Mutating a nanobody against a Faecalibacterium DUF2577 domain-containing protein

Target, possibly a single domain of the protein: MEANSLKGLFQGLIPPGSAILQGTVTKDDPLEITAANDSKLVISGEQLIVPWHLTDYTTHADYTMGDKGELRDETYTKVDGEHQHVDSRGGDTSKVKHKHYVEKLNAYKMTLKVYNHLQKDDLVYLLSINNGKLYYVLDRVAGQVAGKDI

Starting nanobody binder: QVQLVETGGGLVQAGGSLRLSCVASGGNFRTLIAGWFRQAPGKERDFVAGIITGVSSTYYQDSVKGRFTISRDNAKNTVYLQMNSLKPEDTAVYYCKALVLILTAKSELEPVWGRGTLVTVSS

The predicted pose of the binder on its target:
């Protein structure tokens, strides 16, 4: 990719002294990114601003398994004290300890911890500002954000 | 295809206020940078305000600083321009522009323009 091709896409939208670059994460702890167009340009520390969604973060979501979704391993309720059920004719079943198979899981307003920090060899888009004094990580390049579902 | 739709334009008296909205939709994407431009009659399209969405950093043309505020509601994929203390020289068609990352197996940065909304500020 030519050095100015991404800049052409953004012309007019970003302030003077800014540029869009691609980079590679060369170290993940502490985070270090090397620019694709200049291997001597290594960005780290306070120059490097990472948005929260490219970290390990906590959020809230509804979770609904689709019709084709299934739990990967068989999942059961915890065995609890003896209990019984009413059968179809109004009679009680015997009291036994047992567990119930869980075929689907739907959860609403659950708390999710998402492990999405940048890792070595990740490709990213960077926004350079103030003539290279600060770099914002905009997002990962290509497909990494879309992830493979389990 | 990602589409941007502006709303909120209209006629307003000088000194008045308007709030423009730009809603992004269409497919699986993430907006990286968004902004507003305007085109007065007989003029070229000029930058007004922009926002870097991941960190909510904003920047403005000098002539609108202190009067206009750009903001974003990430949950609604909507970018706003609050325009206060409007002047007749703010009369223009206002356009939303965004840089989006198309979230497919093949990465693609795509600039997208809205169709525009007319703002008329009368004396």
């Amino acid at each position: 990719m030519e050095a100015n091709s991404l800049k052409g896409l953004f012309q007019g939208l970003i302030p003077p002294g800014s540029a869009i670059l691609q980079g590679t994460v060369t170290k993940d702890d502490p985070l270090e990114i090397t620019a694709a167009n200049d291997s001597k340009l290594v960005i780290s520390g306070e120059q490097l601003i990472v948005p929260w969604h490219l970290t390990d973060y906590t959020t809230h979501a509804d979770y609904t398994m689709g019709d084709k979704g299934e739990l990967r391993d068989e999942t059961y309720t915890k065995v609890d004290g003896e209990h019984q059920h009413v059968d179809s004719r109004g009679g009680d079943t015997s009291k036994v300890k047992h567990k119930h198979y869980v075929e689907k899981l739907n959860a609403y307003k659950m708390t999710l911890k998402v492990y999405n920090h940048l890792q070595k060899d990740d490709l990213v888009y960077l926004l350079s500002i103030n003539n290279g004094k600060l770099y914002y990580v905009l997002d990962r390049v290509a497909g990494q954000v879309a992830g493979k579902d389990i | 295809q990602v589409q941007l739709v502006e709303t909120g334009g209209g006629l307003v008296q000088a000194g008045g206020s308007l709030r423009l909205s730009c809603v992004a939709s269409g497919g699986n994407f993430r907006t990286l940078i968004a902004g507003w431009f305007r085109q007065a009659p007989g003029k070229e399209r000029d930058f007004v305000a922009g926002i870097i969405t991941g960190v909510s950093s904003t920047y403005y043309q000098d002539s609108v600083k202190g009067r206009f505020t750009i903001s974003r509601d990430n949950a609604k994929n909507t970018v706003y321009l609050q325009m206060n203390s409007l002047k007749p020289e703010d009369t223009a068609v206002y356009y939303c522009k965004a840089l989006v990352l198309i979230l497919t197996a093949k990465s693609e940065l795509e600039p997208v323009w809205g169709r525009g909304t007319l703002v008329t500020v009368s004396s």

The site combines a largely nonpolar stretch of the target, from Leu9 to Pro15, with strands bearing Tyr125, Leu127, Tyr136, Leu138 and Asp139. The binder meets it with its three variable loops, CDR1 to CDR3, and its framework residues Phe37 and Phe47. Numbering is sequential along each chain, with no antibody scheme, and all mutations are in the binder. None of these binders has been made or tested, so structures and outcomes alike are predictions.

1. Problem: What do Gly54Asn and Tyr59Gly, both in CDR2, do to the starting design? Solution: They are expected to hurt badly. Gly54 only grazes target Pro51, but Tyr59 lies against target Leu13, Ile14 and Pro15 and hydrogen-bonds to the Leu13 backbone. The variant cannot be placed reliably on the target. Losing the ring is a plausible cause, though the mutations are not separated.

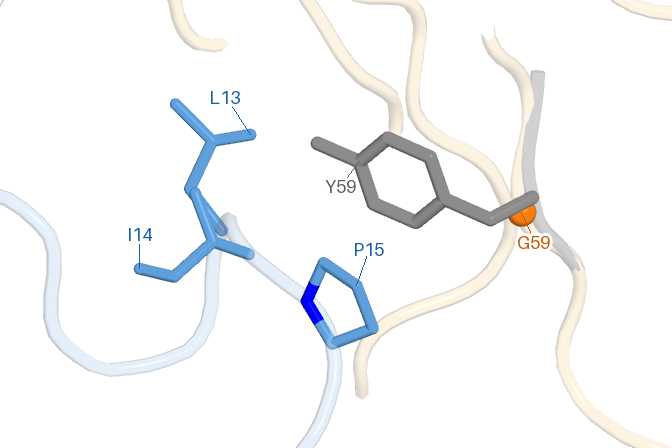
Tyr59Gly laid onto the earlier pose by target Leu13, Ile14 and Pro15, with the old side chain gray, the new orange and the target blue. Only one of the repeated predictions is pictured each time, with dashes for its possible hydrogen bonds; a bond that most other predictions lack is treated as absent in the text.

2. Problem: How does Leu32His in CDR1 fare with Tyr59Val? Solution: This pair is also expected to hurt severely, and no dependable pose emerges. Histidine makes the residue beside target Leu138 more polar, while valine lacks tyrosine's reach and hydroxyl. Either could be responsible, and the starting design remains the running best.

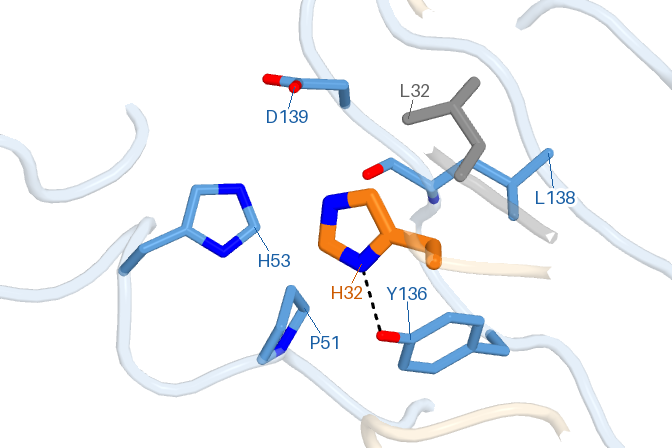
Leu32His, with target Tyr136, Leu138 and Asp139.

3. Problem: What follows from Leu101Met in CDR3? Solution: It is expected to help, and it enters the running best. Leucine rests against target Asp139, whereas methionine also reaches target Tyr125, Arg140, Val141 and Ala142. Binder Lys97 gains contact with target Leu13 as well. A longer, unbranched side chain probably follows this surface more closely.

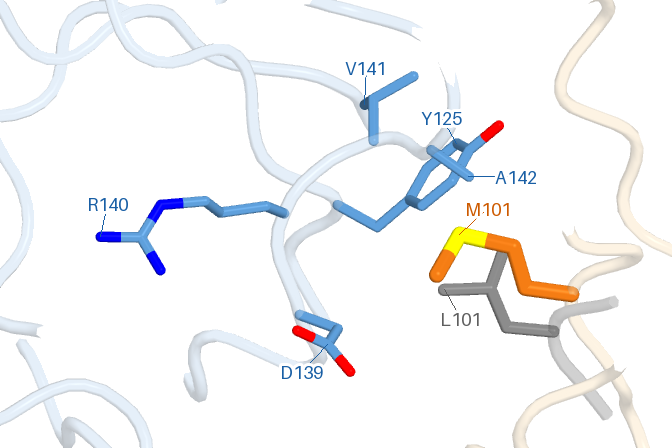
Leu101Met, with target Tyr125 and Asp139 through Ala142.

4. Problem: What happens with Gly54Asp and, in CDR3, Leu109Phe? Solution: They are expected to hurt greatly and are dropped. Gly54 skims target Pro51 and His53, and Leu109 touches target Phe10 and Tyr125. A new charge or a bulkier ring may fit poorly, but the variant has no trustworthy pose to show which.

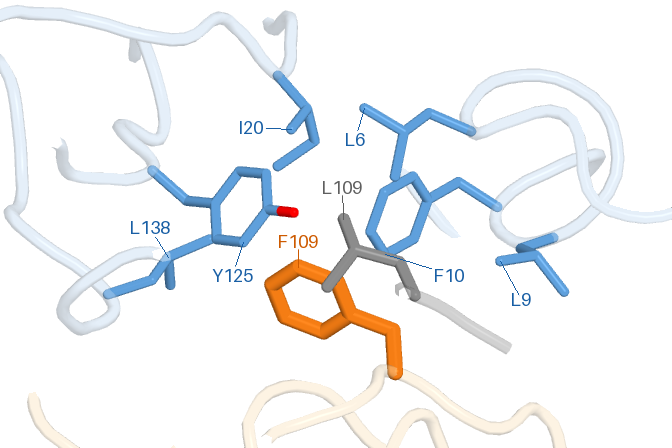
Leu109Phe, with target Phe10, Ile20 and Tyr125.

5. Problem: Does Leu32Ile with Ser57Arg in CDR2 help or hurt? Solution: The pair is expected to hurt, so the running best stands. Isoleucine still touches target Leu138, and arginine keeps serine's hydrogen bond and packing with target Tyr136. The backbone of binder Ser107 even gains a hydrogen bond to target Tyr125. The contacts do not explain this result.

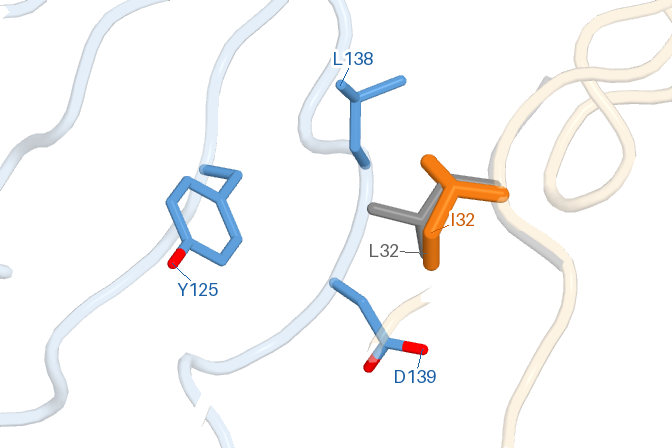
Leu32Ile, with target Tyr125, Leu138 and Asp139.

6. Problem: What is the effect of Thr104Ser and Glu108Pro in CDR3? Solution: Together they are expected to help, and both are kept. Position 104 stays at the fringe near target Ala142, and proline brushes target Tyr125 where glutamate has no steady partner. The backbone of binder Ser107 gains a hydrogen bond to that tyrosine, while Met101 loses target Val141 and Ala142. Proline may steady the loop, but neither mutation can be credited alone.

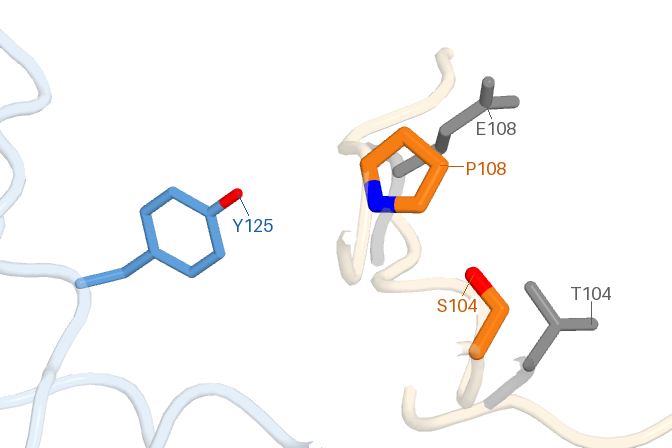
Thr104Ser and Glu108Pro, with target Tyr125.

7. Problem: How does Leu32Phe fare by itself? Solution: It is expected to hurt badly, and leucine stays. Leucine sits against target Leu138, while the phenylalanine variant finds no convincing pose. Both side chains are hydrophobic, so shape probably matters here, a reading consistent with the histidine and isoleucine variants of rounds 2 and 5.

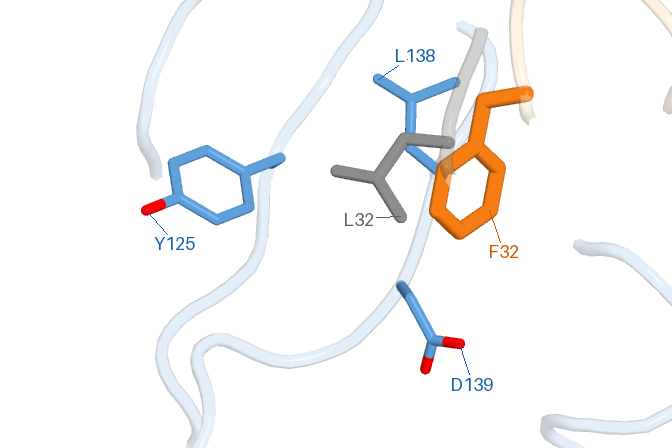
Leu32Phe, with target Tyr125, Leu138 and Asp139.

8. Problem: What does Ser57Gly do? Solution: This mutation is expected to hurt and is not kept. Serine touches and hydrogen-bonds to target Tyr136, but glycine makes no lasting contact. Binder Tyr59 also loses its bond to the backbone of target Leu13. The small hydroxyl side chain appears to help seat CDR2.

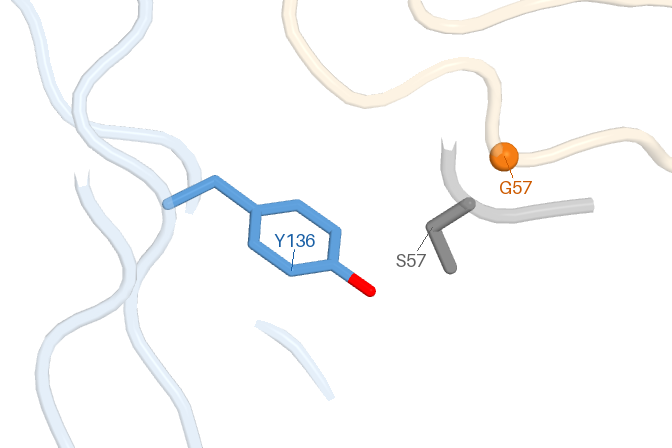
Ser57Gly, with target Tyr136.

9. Problem: What comes of Thr31Ile in CDR1 with Leu99Tyr in CDR3? Solution: They are expected to help, and both join the running best. Position 31 has no steady contact before or after, while position 99 trades target Phe10 for Ile14 and Ile20. The pose shifts: binder Ile33 gains those same isoleucines, and Leu32 reaches target Asp139. Binder Ile33 and Phe37 leave target Leu13, and Tyr59 loses its bond there. The larger ring may favor this new seating, although its effect is not isolated.

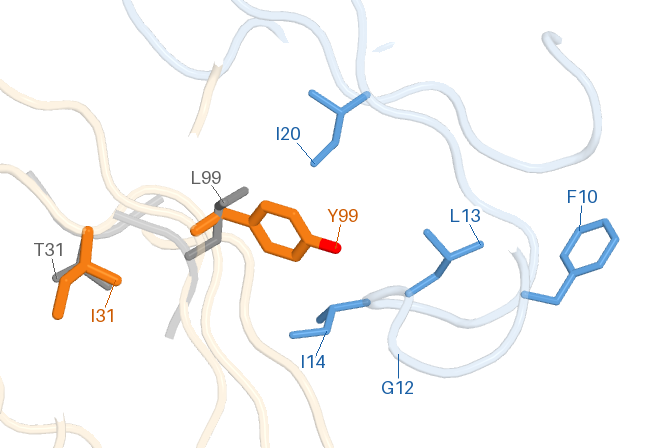
Leu99Tyr and Thr31Ile, with target Phe10, Leu13, Ile14 and Ile20.

10. Problem: How do Ser56Gly in CDR2 and Lys106Pro in CDR3 fare? Solution: They are expected to hurt substantially and are discarded. Position 56 has no stable partner either way, and proline touches target Val141 as lysine does. Farther off, binder Phe37 and Phe47 slip from target Ile14 to Leu13. Altered backbone flexibility may disturb the seating reached in round 9.

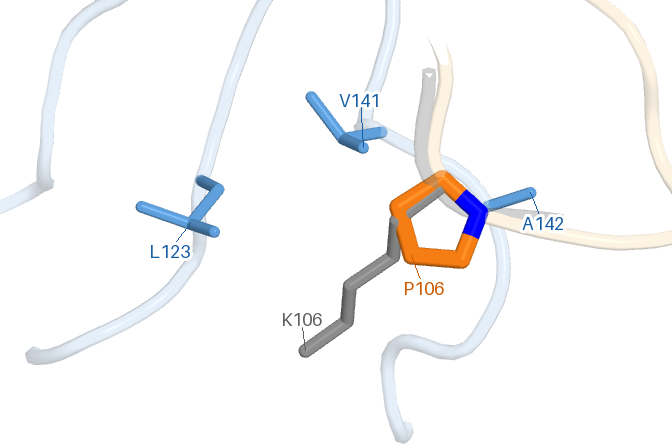
Lys106Pro, with target Leu123, Val141 and Ala142.

11. Problem: What if Lys106Pro comes with Ser57Met instead? Solution: Again the pair is expected to hurt badly. Proline retains target Val141, but methionine gives up serine's hold on target Tyr136. The pose moves, separating binder Leu32 from target Leu138 and binder Ile33 from target Leu127. Proline is a suspect in both rounds, though neither tests it alone.

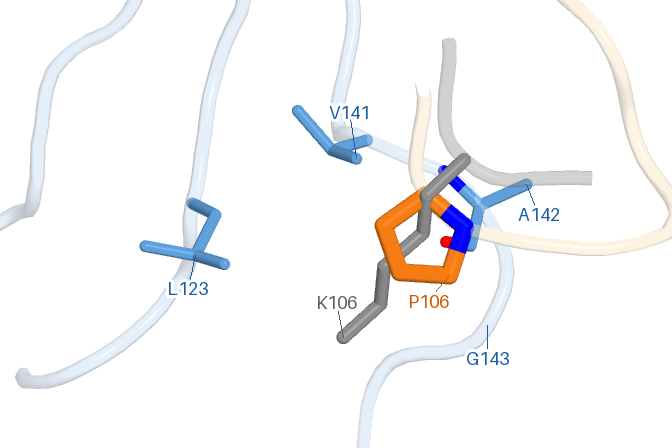
Lys106Pro, with target Leu123 and Val141 through Gly143.

12. Problem: What do Ile33Leu in CDR1 and Tyr59Asn do? Solution: They are expected to hurt severely, leaving the running best unchanged. Ile33 nestles among target Ile14, Ile20, Leu127 and Leu138, of which leucine keeps only Leu138. Asparagine loses tyrosine's contact with target Pro15 and its hydrogen bond to target Tyr136. The pose shifts, and both framework phenylalanines leave target Ile14. Different branching at 33 and shorter reach at 59 could each contribute.

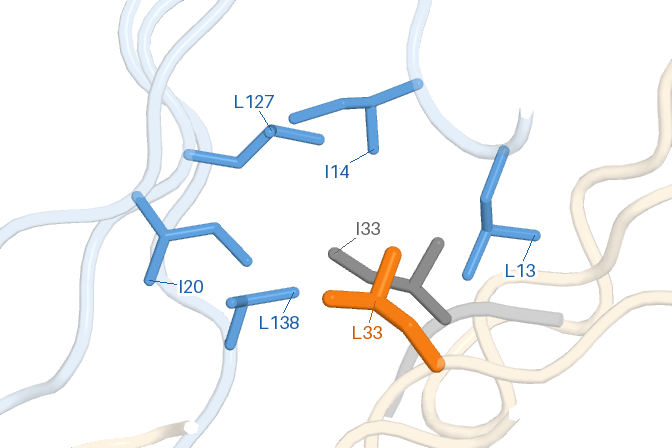
Ile33Leu, with target Ile14, Ile20, Leu127 and Leu138.

13. Problem: What does Ser57Met do alone? Solution: It is expected to hurt greatly, so serine stays. The hydrogen bond and packing with target Tyr136 vanish, and binder Leu32 parts from target Leu138 and Asp139. This mutation could account for round 11 by itself. Taken with the glycine and arginine variants, it suggests that position 57 needs both small size and a hydrogen-bonding group.

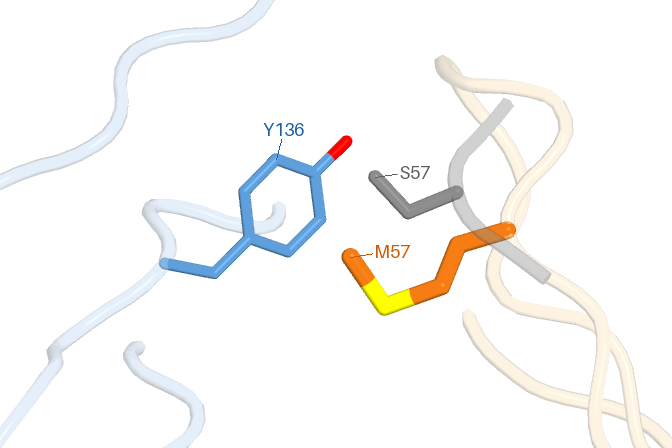
Ser57Met, with target Tyr136.

14. Problem: How do Met101His and Ala105Ser in CDR3 compare with the running best? Solution: They are expected to hurt badly and are dropped. Histidine keeps target Tyr125 and Asp139, loses Ala142, and hydrogen-bonds to Asp139 and the backbone of target Arg140. Ser105 forms a backbone hydrogen bond with target Ala142, which alanine only grazes. However, the pose shifts, and binder Phe37, Phe47 and Ser57 lose packing with target Ile14, Pro16 and Tyr136, respectively. The new bonds apparently cannot repay that loss.

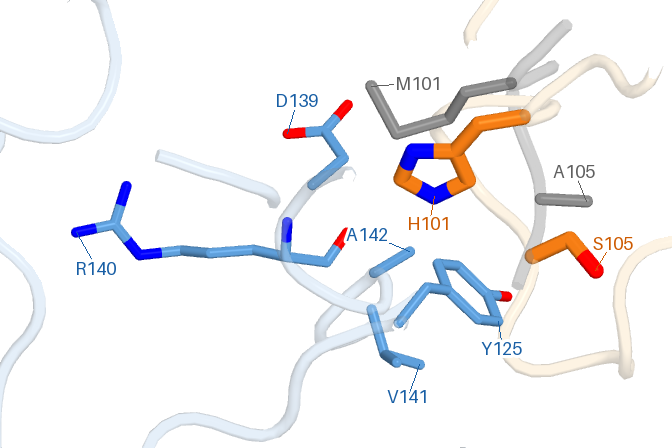
Met101His and Ala105Ser, with target Tyr125, Asp139, Arg140 and Ala142.

15. Problem: What results from Arg30Tyr in CDR1 with Lys106Asn? Solution: The pair is expected to hurt severely and is set aside. Arg30 forms a salt bridge with target Asp139, and Lys106 lies against target Val141. The variant has no reliable pose. Neutral tyrosine cannot replace the charge pairing, which may be the cause, though the shorter asparagine could also matter.

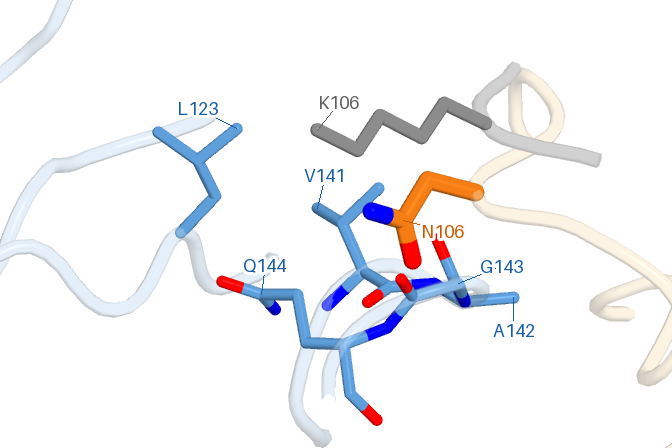
Lys106Asn laid onto the earlier pose, with target Leu123, Val141 and Ala142.

16. Problem: What about Arg30Leu with Tyr59Asp? Solution: These too are expected to hurt greatly, and no credible pose is found. Leucine cannot form the salt bridge to target Asp139, and aspartate puts a short, charged group where a ring meets target Pro15 and Tyr136. Their shares of the damage cannot be separated.

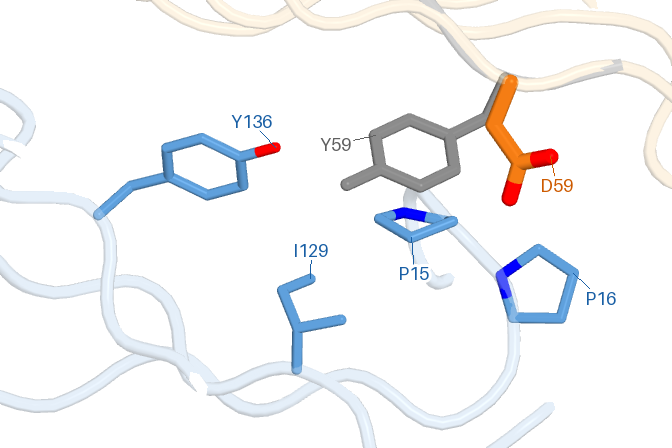
Tyr59Asp laid onto the earlier pose, with target Pro15, Pro16, Ile129 and Tyr136.

The overall best is the design from round 9, carrying Thr31Ile, Leu99Tyr, Leu101Met, Thr104Ser and Glu108Pro. Together these are expected to help greatly relative to the start, though confidence in the modelled interface is moderate.

Final binder: QVQLVETGGGLVQAGGSLRLSCVASGGNFRILIAGWFRQAPGKERDFVAGIITGVSSTYYQDSVKGRFTISRDNAKNTVYLQMNSLKPEDTAVYYCKAYVMILSAKSPLEPVWGRGTLVTVSS

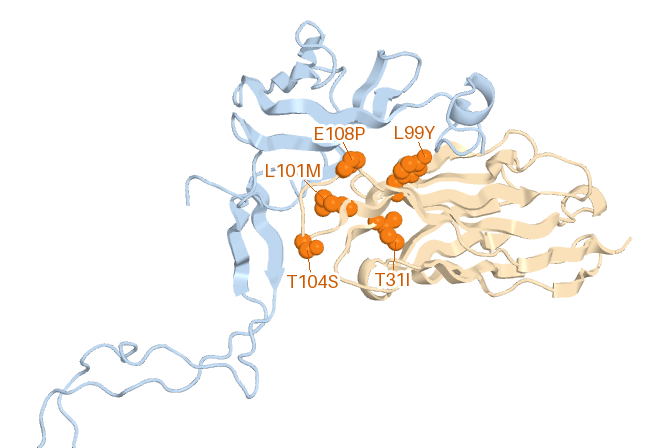
The final complex, with the target pale blue, the binder pale orange and side chains that differ from the start as orange spheres.

The predictions favor a binder that covers the target's nonpolar surface with closely fitting side chains. Binder Ile33 and Tyr99 meet target Ile14 and Ile20, Leu32 rests on target Leu138, and framework Phe37 and Phe47 line the target loop around Ile14. In CDR3, flexible Met101 and aliphatic Leu109 lie against target Tyr125, which also bonds to the backbone of binder Ser107, next to Pro108. The favored polar contacts are a positive Arg30 opposite target Asp139, and a small Ser57 and aromatic Tyr59 hydrogen-bonded to target Tyr136.

The clearest things to avoid are phenylalanine at binder position 32 and glycine or methionine at 57. Replacing Arg30, Gly54, Tyr59 or Lys106 is also disfavored, though only on the evidence of paired mutations. Extra hydrogen bonds do not appear to compensate when the modelled binder slides off its hydrophobic contacts.